The target is an AlpA family phage regulatory protein from Gammaproteobacteria, or possibly one domain of it. The site of interest comprises a loop, the residues flanking it and a nearby helical surface.

Target sequence: MMRAESENNLLEAIFNEMQEIKRAFHADEDRLLKTSEVAKMTGITRASIIKMVEDGSFPEPDWVSESGYKRWWKSTIYTFFNKKQALAS

The binder is a nanobody (VHH), which starts as: QVQLVESGGGLVQAGGSLRLSCAASESISSFRIMGWFRQAPGPEREFVATISLRSGNTYYRNSVKGRFTISRDNAKNTVYLQMNNMKPEDTAVYYCAAAYFGAFRLESEYDYWGQGTQVTVSS

Predicted starting complex, target first:
């Protein structure tokens, strides 16, 4: 019983993550977001995002320019927050 | 199913060196992050070091900076932790971890874990 319930919770989390990835992959709207767009999307300030990347509490950018401009795929951000939500529940 | 296998643990004198290896059953270039956590007696695993497999950036717990070095060998699907100038407080079970997504510092961000290898530093 408990093993089946624990297994179901894990399978549900994996299934939801897979569905979000499939949705983002098939959506023509996935795109690279700059730090300001990530800030608007998440409600986290630009300065905090930068500090959180350095201290390991936020995902690294998917792309960084030679001059240091940072970009994240929208799906990277979406998956990150869905993963945290699944683990918290 | 991804498998991670640690090796290289053991007993070392304070001030000595040890190198841990973590061999993955699949190409490590498919992961976003791979790293090492450790658990001394107590409930929580603590972050030690991570390498970002896309950027090559390395990140370290402050207490190990300058002493530990994380590196990789893509051809062998292996990540290494070189531990120099070891101290008794480094005594712990060391775990290799990997993830396709996430941030590097919290153990909850890692999806795959090895079984652990004991490292003991005698004074």
């Amino acid at each position: 019983m408990m093993r089946a319930e624990s297994e179901n919770n894990l399978l549900e989390a994996i299934f939801n993550e897979m569905q979000e990835i499939k949705r983002a992959f098939h959506a023509d709207e996935d795109r690279l977001l700059k730090t300001s767009e990530v800030a608007k999307m998440t409600g986290i300030t630009r300065a905090s995002i930068i500090k959180m990347v350095e201290d390991g509490s936020f995902p690294e950018p998917d792309w960084v320019s030679e001059s240091g401009y940072k970009r994240w795929w929208k799906s990277t951000i979406y998956t990150f927050f869905n993963k945290k939500q699944a683990l918290a529940s | 199913q991804v498998q991670l296998v640690e090796s290289g643990g053991g007993l070392v004198q304070a001030g000595g060196s040890l190198r841990l290896s973590c061999a993955a059953s699949e190409s490590i270039s498919s992961f976003r992050i791979m790293g090492w956590f450790r658990q001394a007696p107590g409930p929580e695993r603590e972050f030690v070091a991570t390498i970002s497999l896309r950027s090559g950036n390395t990140y370290y717990r402050n207490s190990v900076k300058g002493r530990f070095t994380i590196s990789r060998d893509n051809a062998k699907n292996t990540v290494y932790l070189q531990m120099n100038n070891m101290k008794p407080e480094d005594t712990a079970v060391y775990y290799c971890a990997a993830a396709y997504f996430g941030a590097f510092r919290l153990e909850s961000e890692y999806d795959y874990w090895g079984q652990g290898t004991q490292v003991t530093v005698s004074s």

Residues are numbered sequentially along each chain, without an antibody numbering scheme. The target loop runs from Gly56 to Pro61, between helical Asp55 and strand residue Asp62, and the helical surface includes Thr76, Thr79, Phe80, Lys83, Lys84 and Leu87. All structures and binding effects here are computed rather than measured, and may be mistaken.

## Round 1: Ile33→Leu

The mutation shifts a side-chain branch in the binder's CDR1. The starting design cannot be placed reliably on the target, so what Ile33 touches is unknown. Predicted affinity increases, and the variant becomes the working design. Leu33 makes no consistent contact with the target, so contacts do not explain the gain. An effect on loop shape is one possibility.

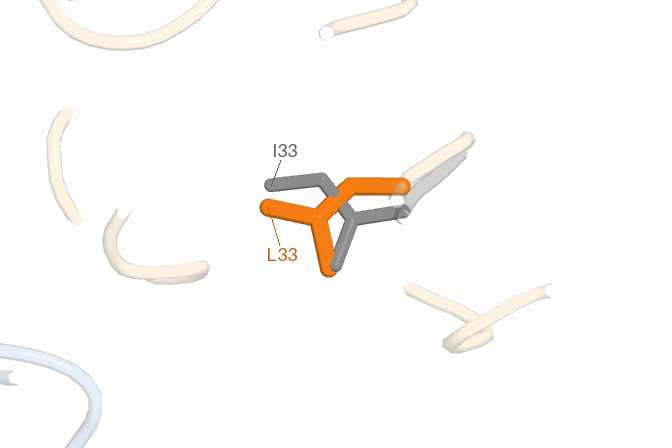
Ile33→Leu, with the old side chain in gray and the new in orange; target residues, blue in close-ups, are too distant to appear here. The close-ups each come from a single predicted structure, whose polar contacts are dashed; the text goes by what most predictions agree on, which may be fewer bonds.

## Round 2: Tyr59→Ser

Tyr59 in CDR2 rests against target Glu60 and hydrogen-bonds to it. Serine comes out far behind in the prediction, and tyrosine stays. The variant has no dependable binding mode. Serine keeps a hydroxyl, but probably holds it too close to the backbone to reach the glutamate.

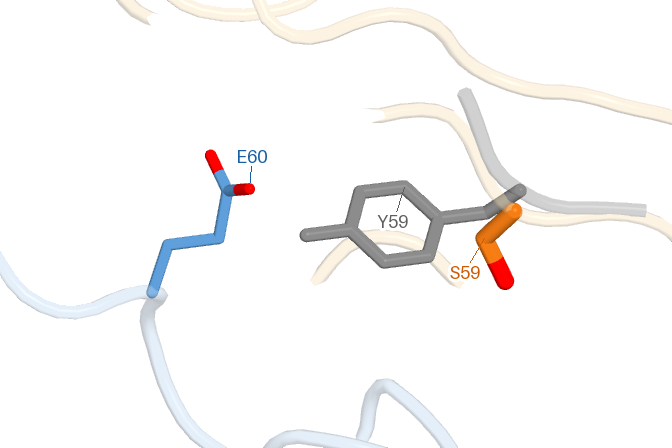
Tyr59→Ser beside target Glu60, with the variant laid onto the earlier design's pose.

## Round 3: Ser52→Asp

Ser52, also in CDR2, is another hydrogen-bond partner of target Glu60. The mutation is predicted to be deleterious and is dropped. The nanobody's placement becomes uncertain, plausibly because a hydrogen-bond donor has given way to a negative charge that repels the glutamate.

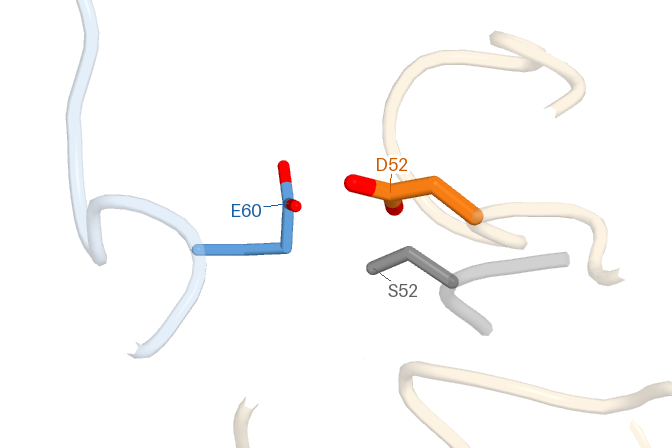
Ser52→Asp with target Glu60.

## Round 4: Arg32→Lys

Arg32 in CDR1 forms a salt bridge with target Asp62. With lysine, predicted affinity is about the same, and the working design keeps arginine. Lys32 only brushes target Pro59, Glu60, Asp62 and Thr76. The salt bridge therefore seems to contribute little, as is common when charged groups can interact with water instead.

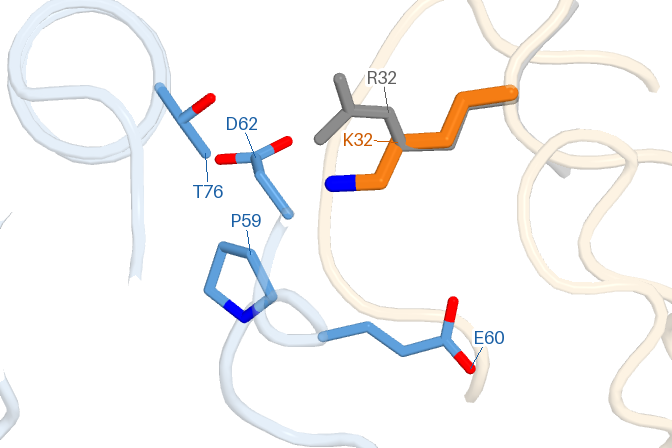
Arg32→Lys with target Pro59, Glu60, Asp62 and Thr76.

## Round 5: Glu109→Arg

Glu109 in CDR3 lies against target Phe80, and its backbone hydrogen-bonds to target Lys83. The charge reversal is favored by the calculation and enters the working design. Arg109 keeps these contacts and adds a hydrogen bond to the backbone of Lys83. That bond may help, as may removing a carboxylate from beside an aromatic ring.

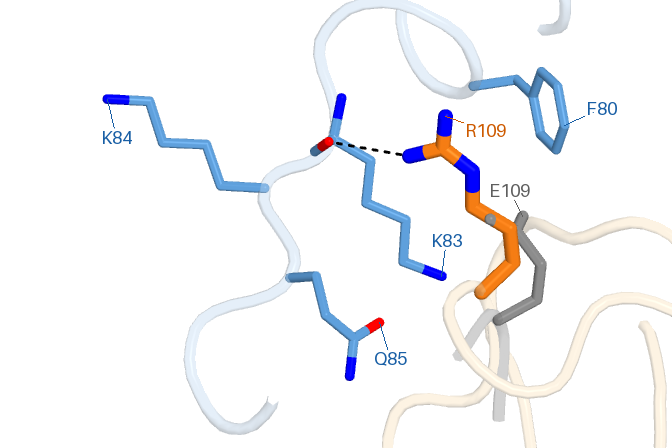
Glu109→Arg with target Phe80, Lys83, Lys84 and Gln85.

## Round 6: Ala99→His

Ala99, near the start of CDR3, grazes target Lys83. Predicted affinity decreases sharply with histidine, so alanine is retained. No clear pose emerges from which to read new contacts. The imidazole ring may crowd the lysine or disturb the base of the binder's loop.

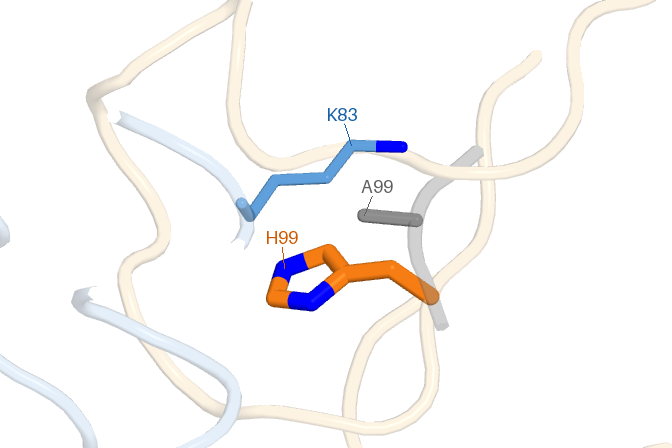
Ala99→His beside target Lys83.

## Round 7: Phe104→Leu

Phe104 in CDR3 covers target Asp55 and Gly56 and shares a main-chain hydrogen bond with Gly56. Leucine is strongly disfavored by the calculation and is not adopted. The complex is no longer modelled with confidence. A flat ring can lie closely over the exposed backbone of a glycine, and a branched aliphatic chain probably fits that surface less well.

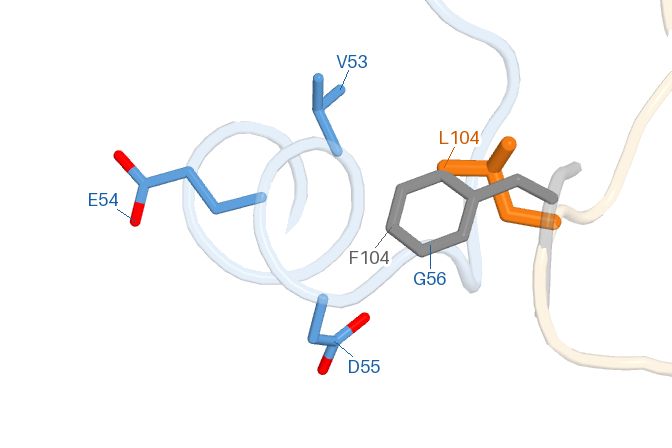
Phe104→Leu, superimposed on the earlier design's pose, with target Val53, Glu54, Asp55 and Gly56.

## Round 8: Ala103→Thr

Ala103 in CDR3 nestles among target Ser57, Phe58 and Phe80. Threonine brings a large decrease in predicted affinity, and the working design is unchanged. The variant finds no convincing position on the target. Space that suits a methyl group is likely too tight for a branched side chain with a hydroxyl to satisfy.

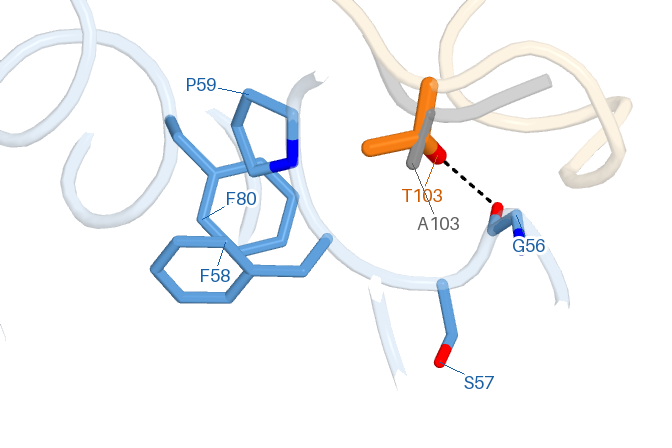
Ala103→Thr with target Gly56, Ser57, Phe58, Pro59 and Phe80.

## Round 9: Ser108→Gln

Ser108 in CDR3 makes only glancing contact with target Gln85. The mutation is predicted to be neutral and is not carried forward. The longer Gln108 does settle against Gln85, but contact between flexible polar side chains may return little more than it costs to order them.

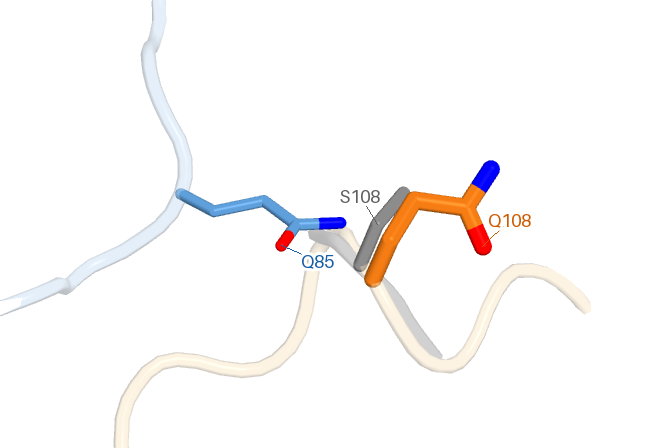
Ser108→Gln beside target Gln85.

## Round 10: Gly102→Asn

Gly102 in CDR3 sits just within reach of target Pro59 and Phe80. The asparagine variant comes out far behind in the prediction, so glycine remains. With no trustworthy pose, the cause is uncertain. There may be no room for a side chain, or the loop may need glycine's backbone freedom.

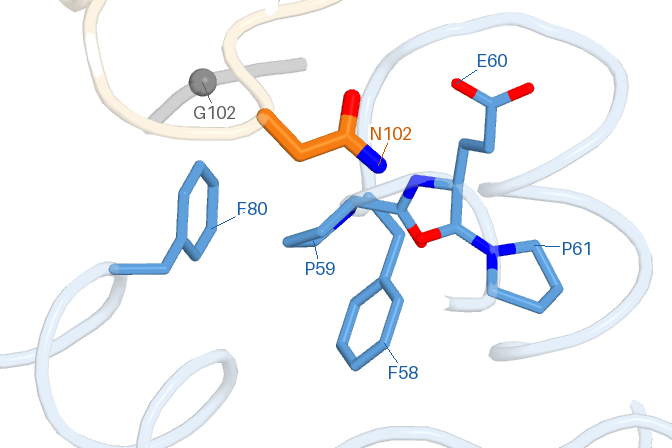
Gly102→Asn, laid onto the earlier design's pose, with target Phe58, Pro59, Glu60, Pro61 and Phe80.

## Round 11: Tyr59→His

In the working design, CDR2 Tyr59 hydrogen-bonds to target Glu60. Histidine comes out level in the prediction, and tyrosine is kept. His59 preserves the bond, while binder Arg32 gains one to target Thr76. Set beside the serine result, this suggests that the position needs a donor with enough reach, which either ring can supply.

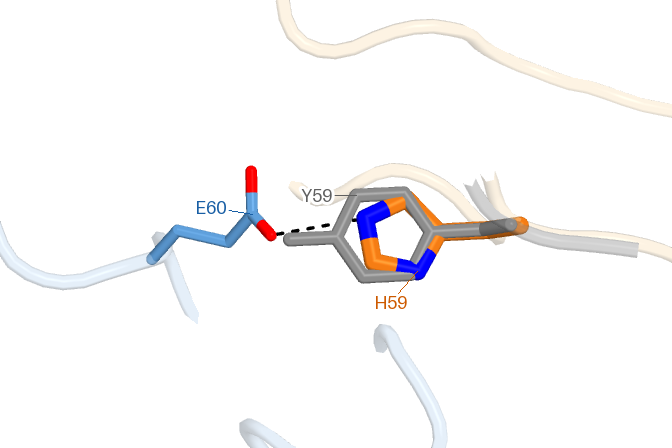
Tyr59→His with target Glu60.

## Round 12: Phe104→Tyr

This mutation adds a hydroxyl to the CDR3 ring that lies over target Asp55 and Gly56. Predicted affinity is essentially unchanged, and phenylalanine stays. Tyr104 retains the packing and the main-chain bond, and adds hydrogen bonds to the backbone of target Glu54 and Gly56. Binder Arg32 again picks up a bond to target Thr76. The ring seems to be what matters, with the added bonds perhaps only replacing bonds to water.

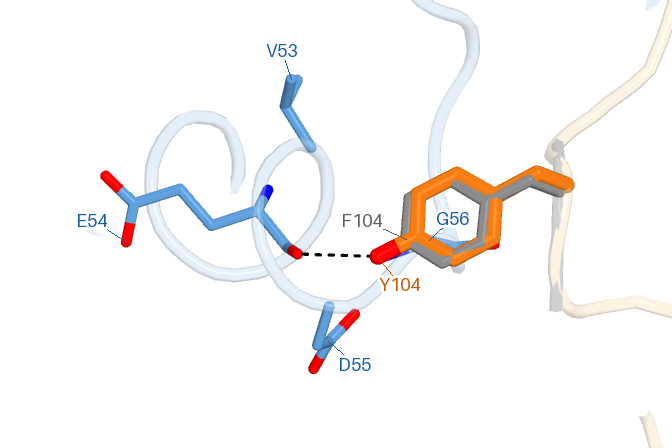
Phe104→Tyr with target Val53, Glu54, Asp55 and Gly56.

## Round 13: Arg109→Met

Arg109 in CDR3 contacts target Phe80 and hydrogen-bonds to target Lys83 through both its side chain and its backbone. Methionine comes out far ahead in the prediction and joins the working design.

Met109 gives up the side-chain bond, keeps the backbone one and packs against target Phe80, Lys83, Lys84 and Leu87. Elsewhere, binder Arg54 gains a salt bridge with target Asp62, and binder Leu106 meets Phe80. The likely reason is that this patch is largely nonpolar, with the lysines contributing their hydrocarbon stems. That would fit the whole series: arginine offers a longer nonpolar stretch than glutamate, and methionine can settle in with no charge to bury.

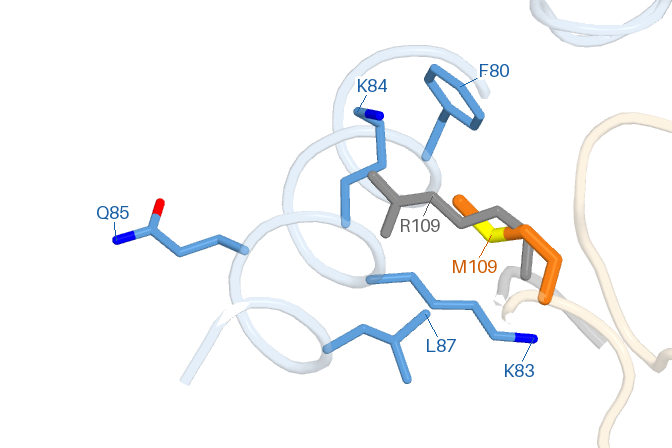
Arg109→Met with target Phe80, Lys83, Lys84, Gln85 and Leu87.

## Round 14: Phe101→Leu

Phe101 in CDR3 sits against target Pro59, Thr76, Thr79 and Phe80, with a backbone hydrogen bond to target Lys83. The calculation has no clear preference between the two residues, so phenylalanine remains. Leu101 loses the Pro59 contact but holds the rest. Nonpolar bulk appears to be enough here, unlike at binder position 104.

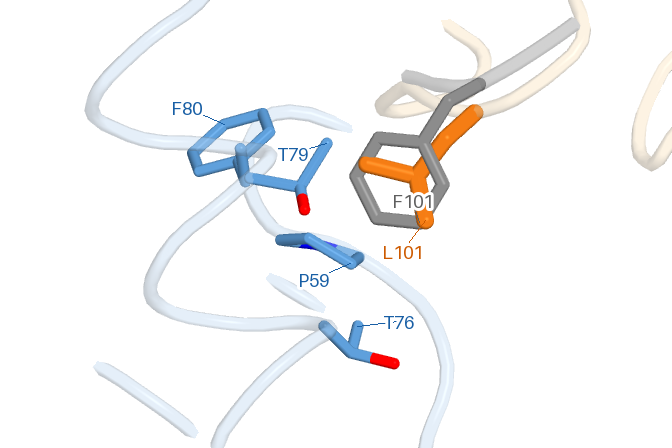
Phe101→Leu with target Pro59, Thr76, Thr79 and Phe80.

## Round 15: Ser55→Asn

Ser55 in CDR2 hydrogen-bonds to target Glu60. Asparagine is predicted to be neutral and is not taken up. Asn55 bonds to the same glutamate, and binder Arg54 gains a salt bridge with it. The amide apparently stands in for the hydroxyl as a donor, while the extra ion pair brings no evident benefit.

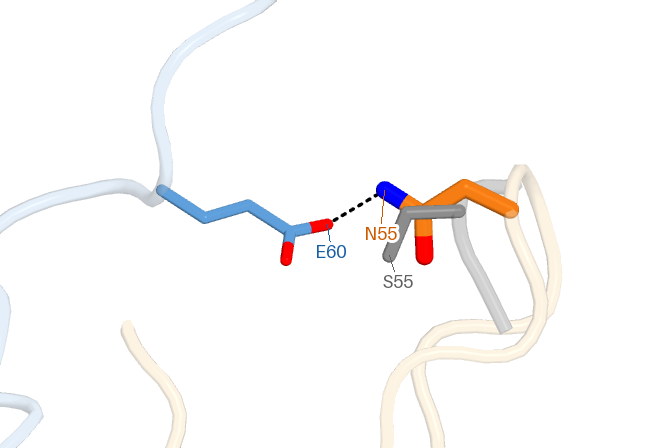
Ser55→Asn beside target Glu60.

## Round 16: Phe101→Arg

Arginine replaces the CDR3 ring that contacts target Pro59, Thr76, Thr79 and Phe80. Predicted affinity decreases steeply, and the mutation is discarded. Arg101 hydrogen-bonds to target Ser75 and keeps the backbone bond to Lys83, but packs only against Thr76. Binder Asn57 also loses its bond to target Glu60, and binder Leu106 comes away from Phe80. The new polar bond probably cannot repay the lost nonpolar packing.

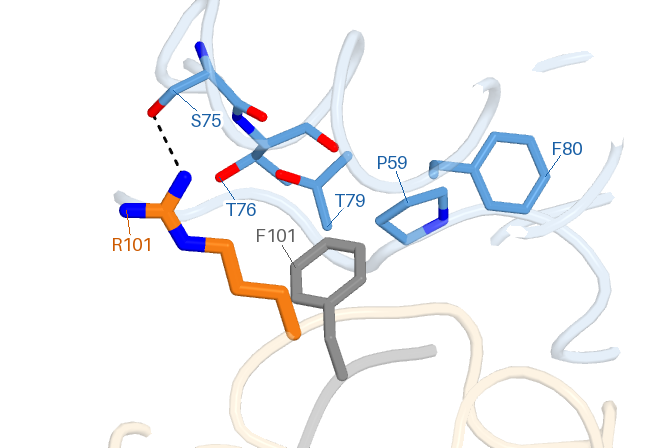
Phe101→Arg with target Pro59, Ser75, Thr76, Thr79 and Phe80.

## Round 17: Phe101→Lys

The same Phe101, resting on target Pro59, Thr76, Thr79 and Phe80, now becomes lysine. This is predicted to be strongly deleterious, so phenylalanine stays. Lys101 hydrogen-bonds to target Ser75 and Thr76, lies along Thr76 and Thr79, and retains the backbone bond to Lys83. Binder Ser108 gains contact with target Leu87, but neither Lys101 nor binder Leu106 covers Phe80. As with arginine, the charged tip seems to turn toward polar partners at the expense of the hydrophobic patch.

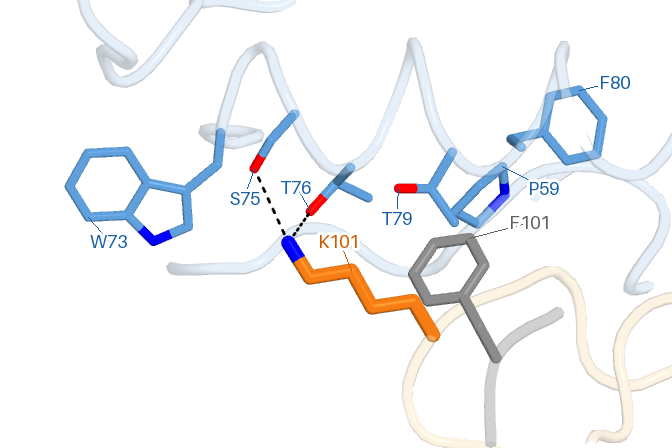
Phe101→Lys with target Pro59, Trp73, Ser75, Thr76, Thr79 and Phe80.

## Round 18: Arg32→Asn

A short, uncharged amide replaces the CDR1 arginine that pairs with target Asp62. Predicted affinity holds about steady, and the working design retains arginine. Asn32 has no persistent target contact. Together with the lysine result, this suggests that both the salt bridge and the charge at this position are dispensable.

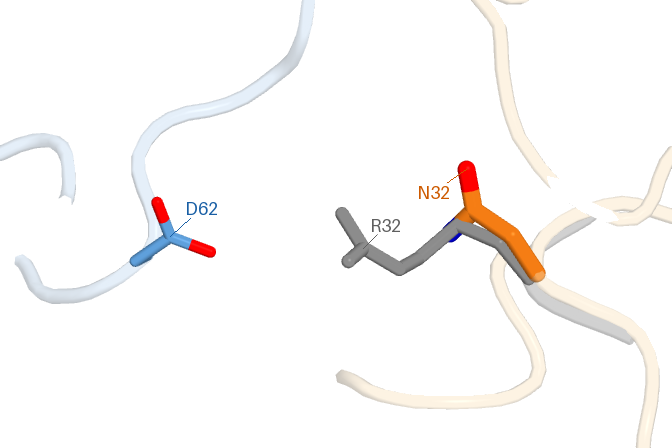
Arg32→Asn with target Asp62.

## The final design

The best design overall is the one from round 13, which carries Ile33→Leu + Glu109→Met relative to the start. It comes out far ahead of the starting nanobody in the prediction, and its interface is modelled with confidence.

Final sequence: QVQLVESGGGLVQAGGSLRLSCAASESISSFRLMGWFRQAPGPEREFVATISLRSGNTYYRNSVKGRFTISRDNAKNTVYLQMNNMKPEDTAVYYCAAAYFGAFRLESMYDYWGQGTQVTVSS

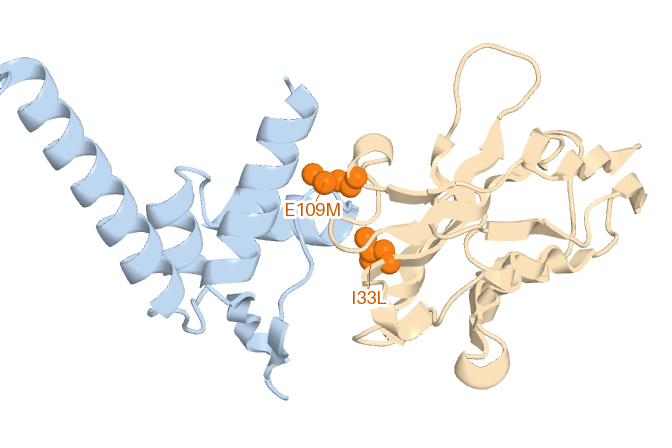
The whole final complex, with the target in pale blue, the binder in pale orange and the side chains from Ile33→Leu + Glu109→Met as orange spheres.

## What this target wants from a binder

The predictions favor a CDR3 that covers target Phe80 and its surroundings with nonpolar side chains. At binder position 109, methionine does best of the residues tried, despite the nearby target lysines. Position 101 accepts phenylalanine or leucine, while arginine and lysine are strongly disfavored. Position 104 appears to need an aromatic ring, phenylalanine or tyrosine, over target Asp55 and Gly56. Binder Ala99, Gly102 and Ala103 are best left small, although each was tested with only one larger residue.

In CDR2, the predictions favor hydrogen-bond donors around target Glu60, supplied by Ser52, Ser55, Asn57 and Tyr59. Asparagine at 55 and histidine at 59 are tolerated, whereas an acid at 52 or a short side chain at 59 is best avoided. Other modelled contacts remain untested by mutation: binder Arg54 with target Asp62, Arg105 with target Asp55 and Gly56, Leu106 with target Ser57 and Phe80, and Asp111 with target Lys83.

In CDR1, leucine is favored over isoleucine at 33 for reasons the contacts do not reveal, and Arg32 is replaceable. Extra polar contacts at binder positions 104 and 108 leave predicted affinity about the same. The calculation chiefly favors close nonpolar packing around target Phe80, with the ring over Gly56 and the donors around Glu60 kept in place.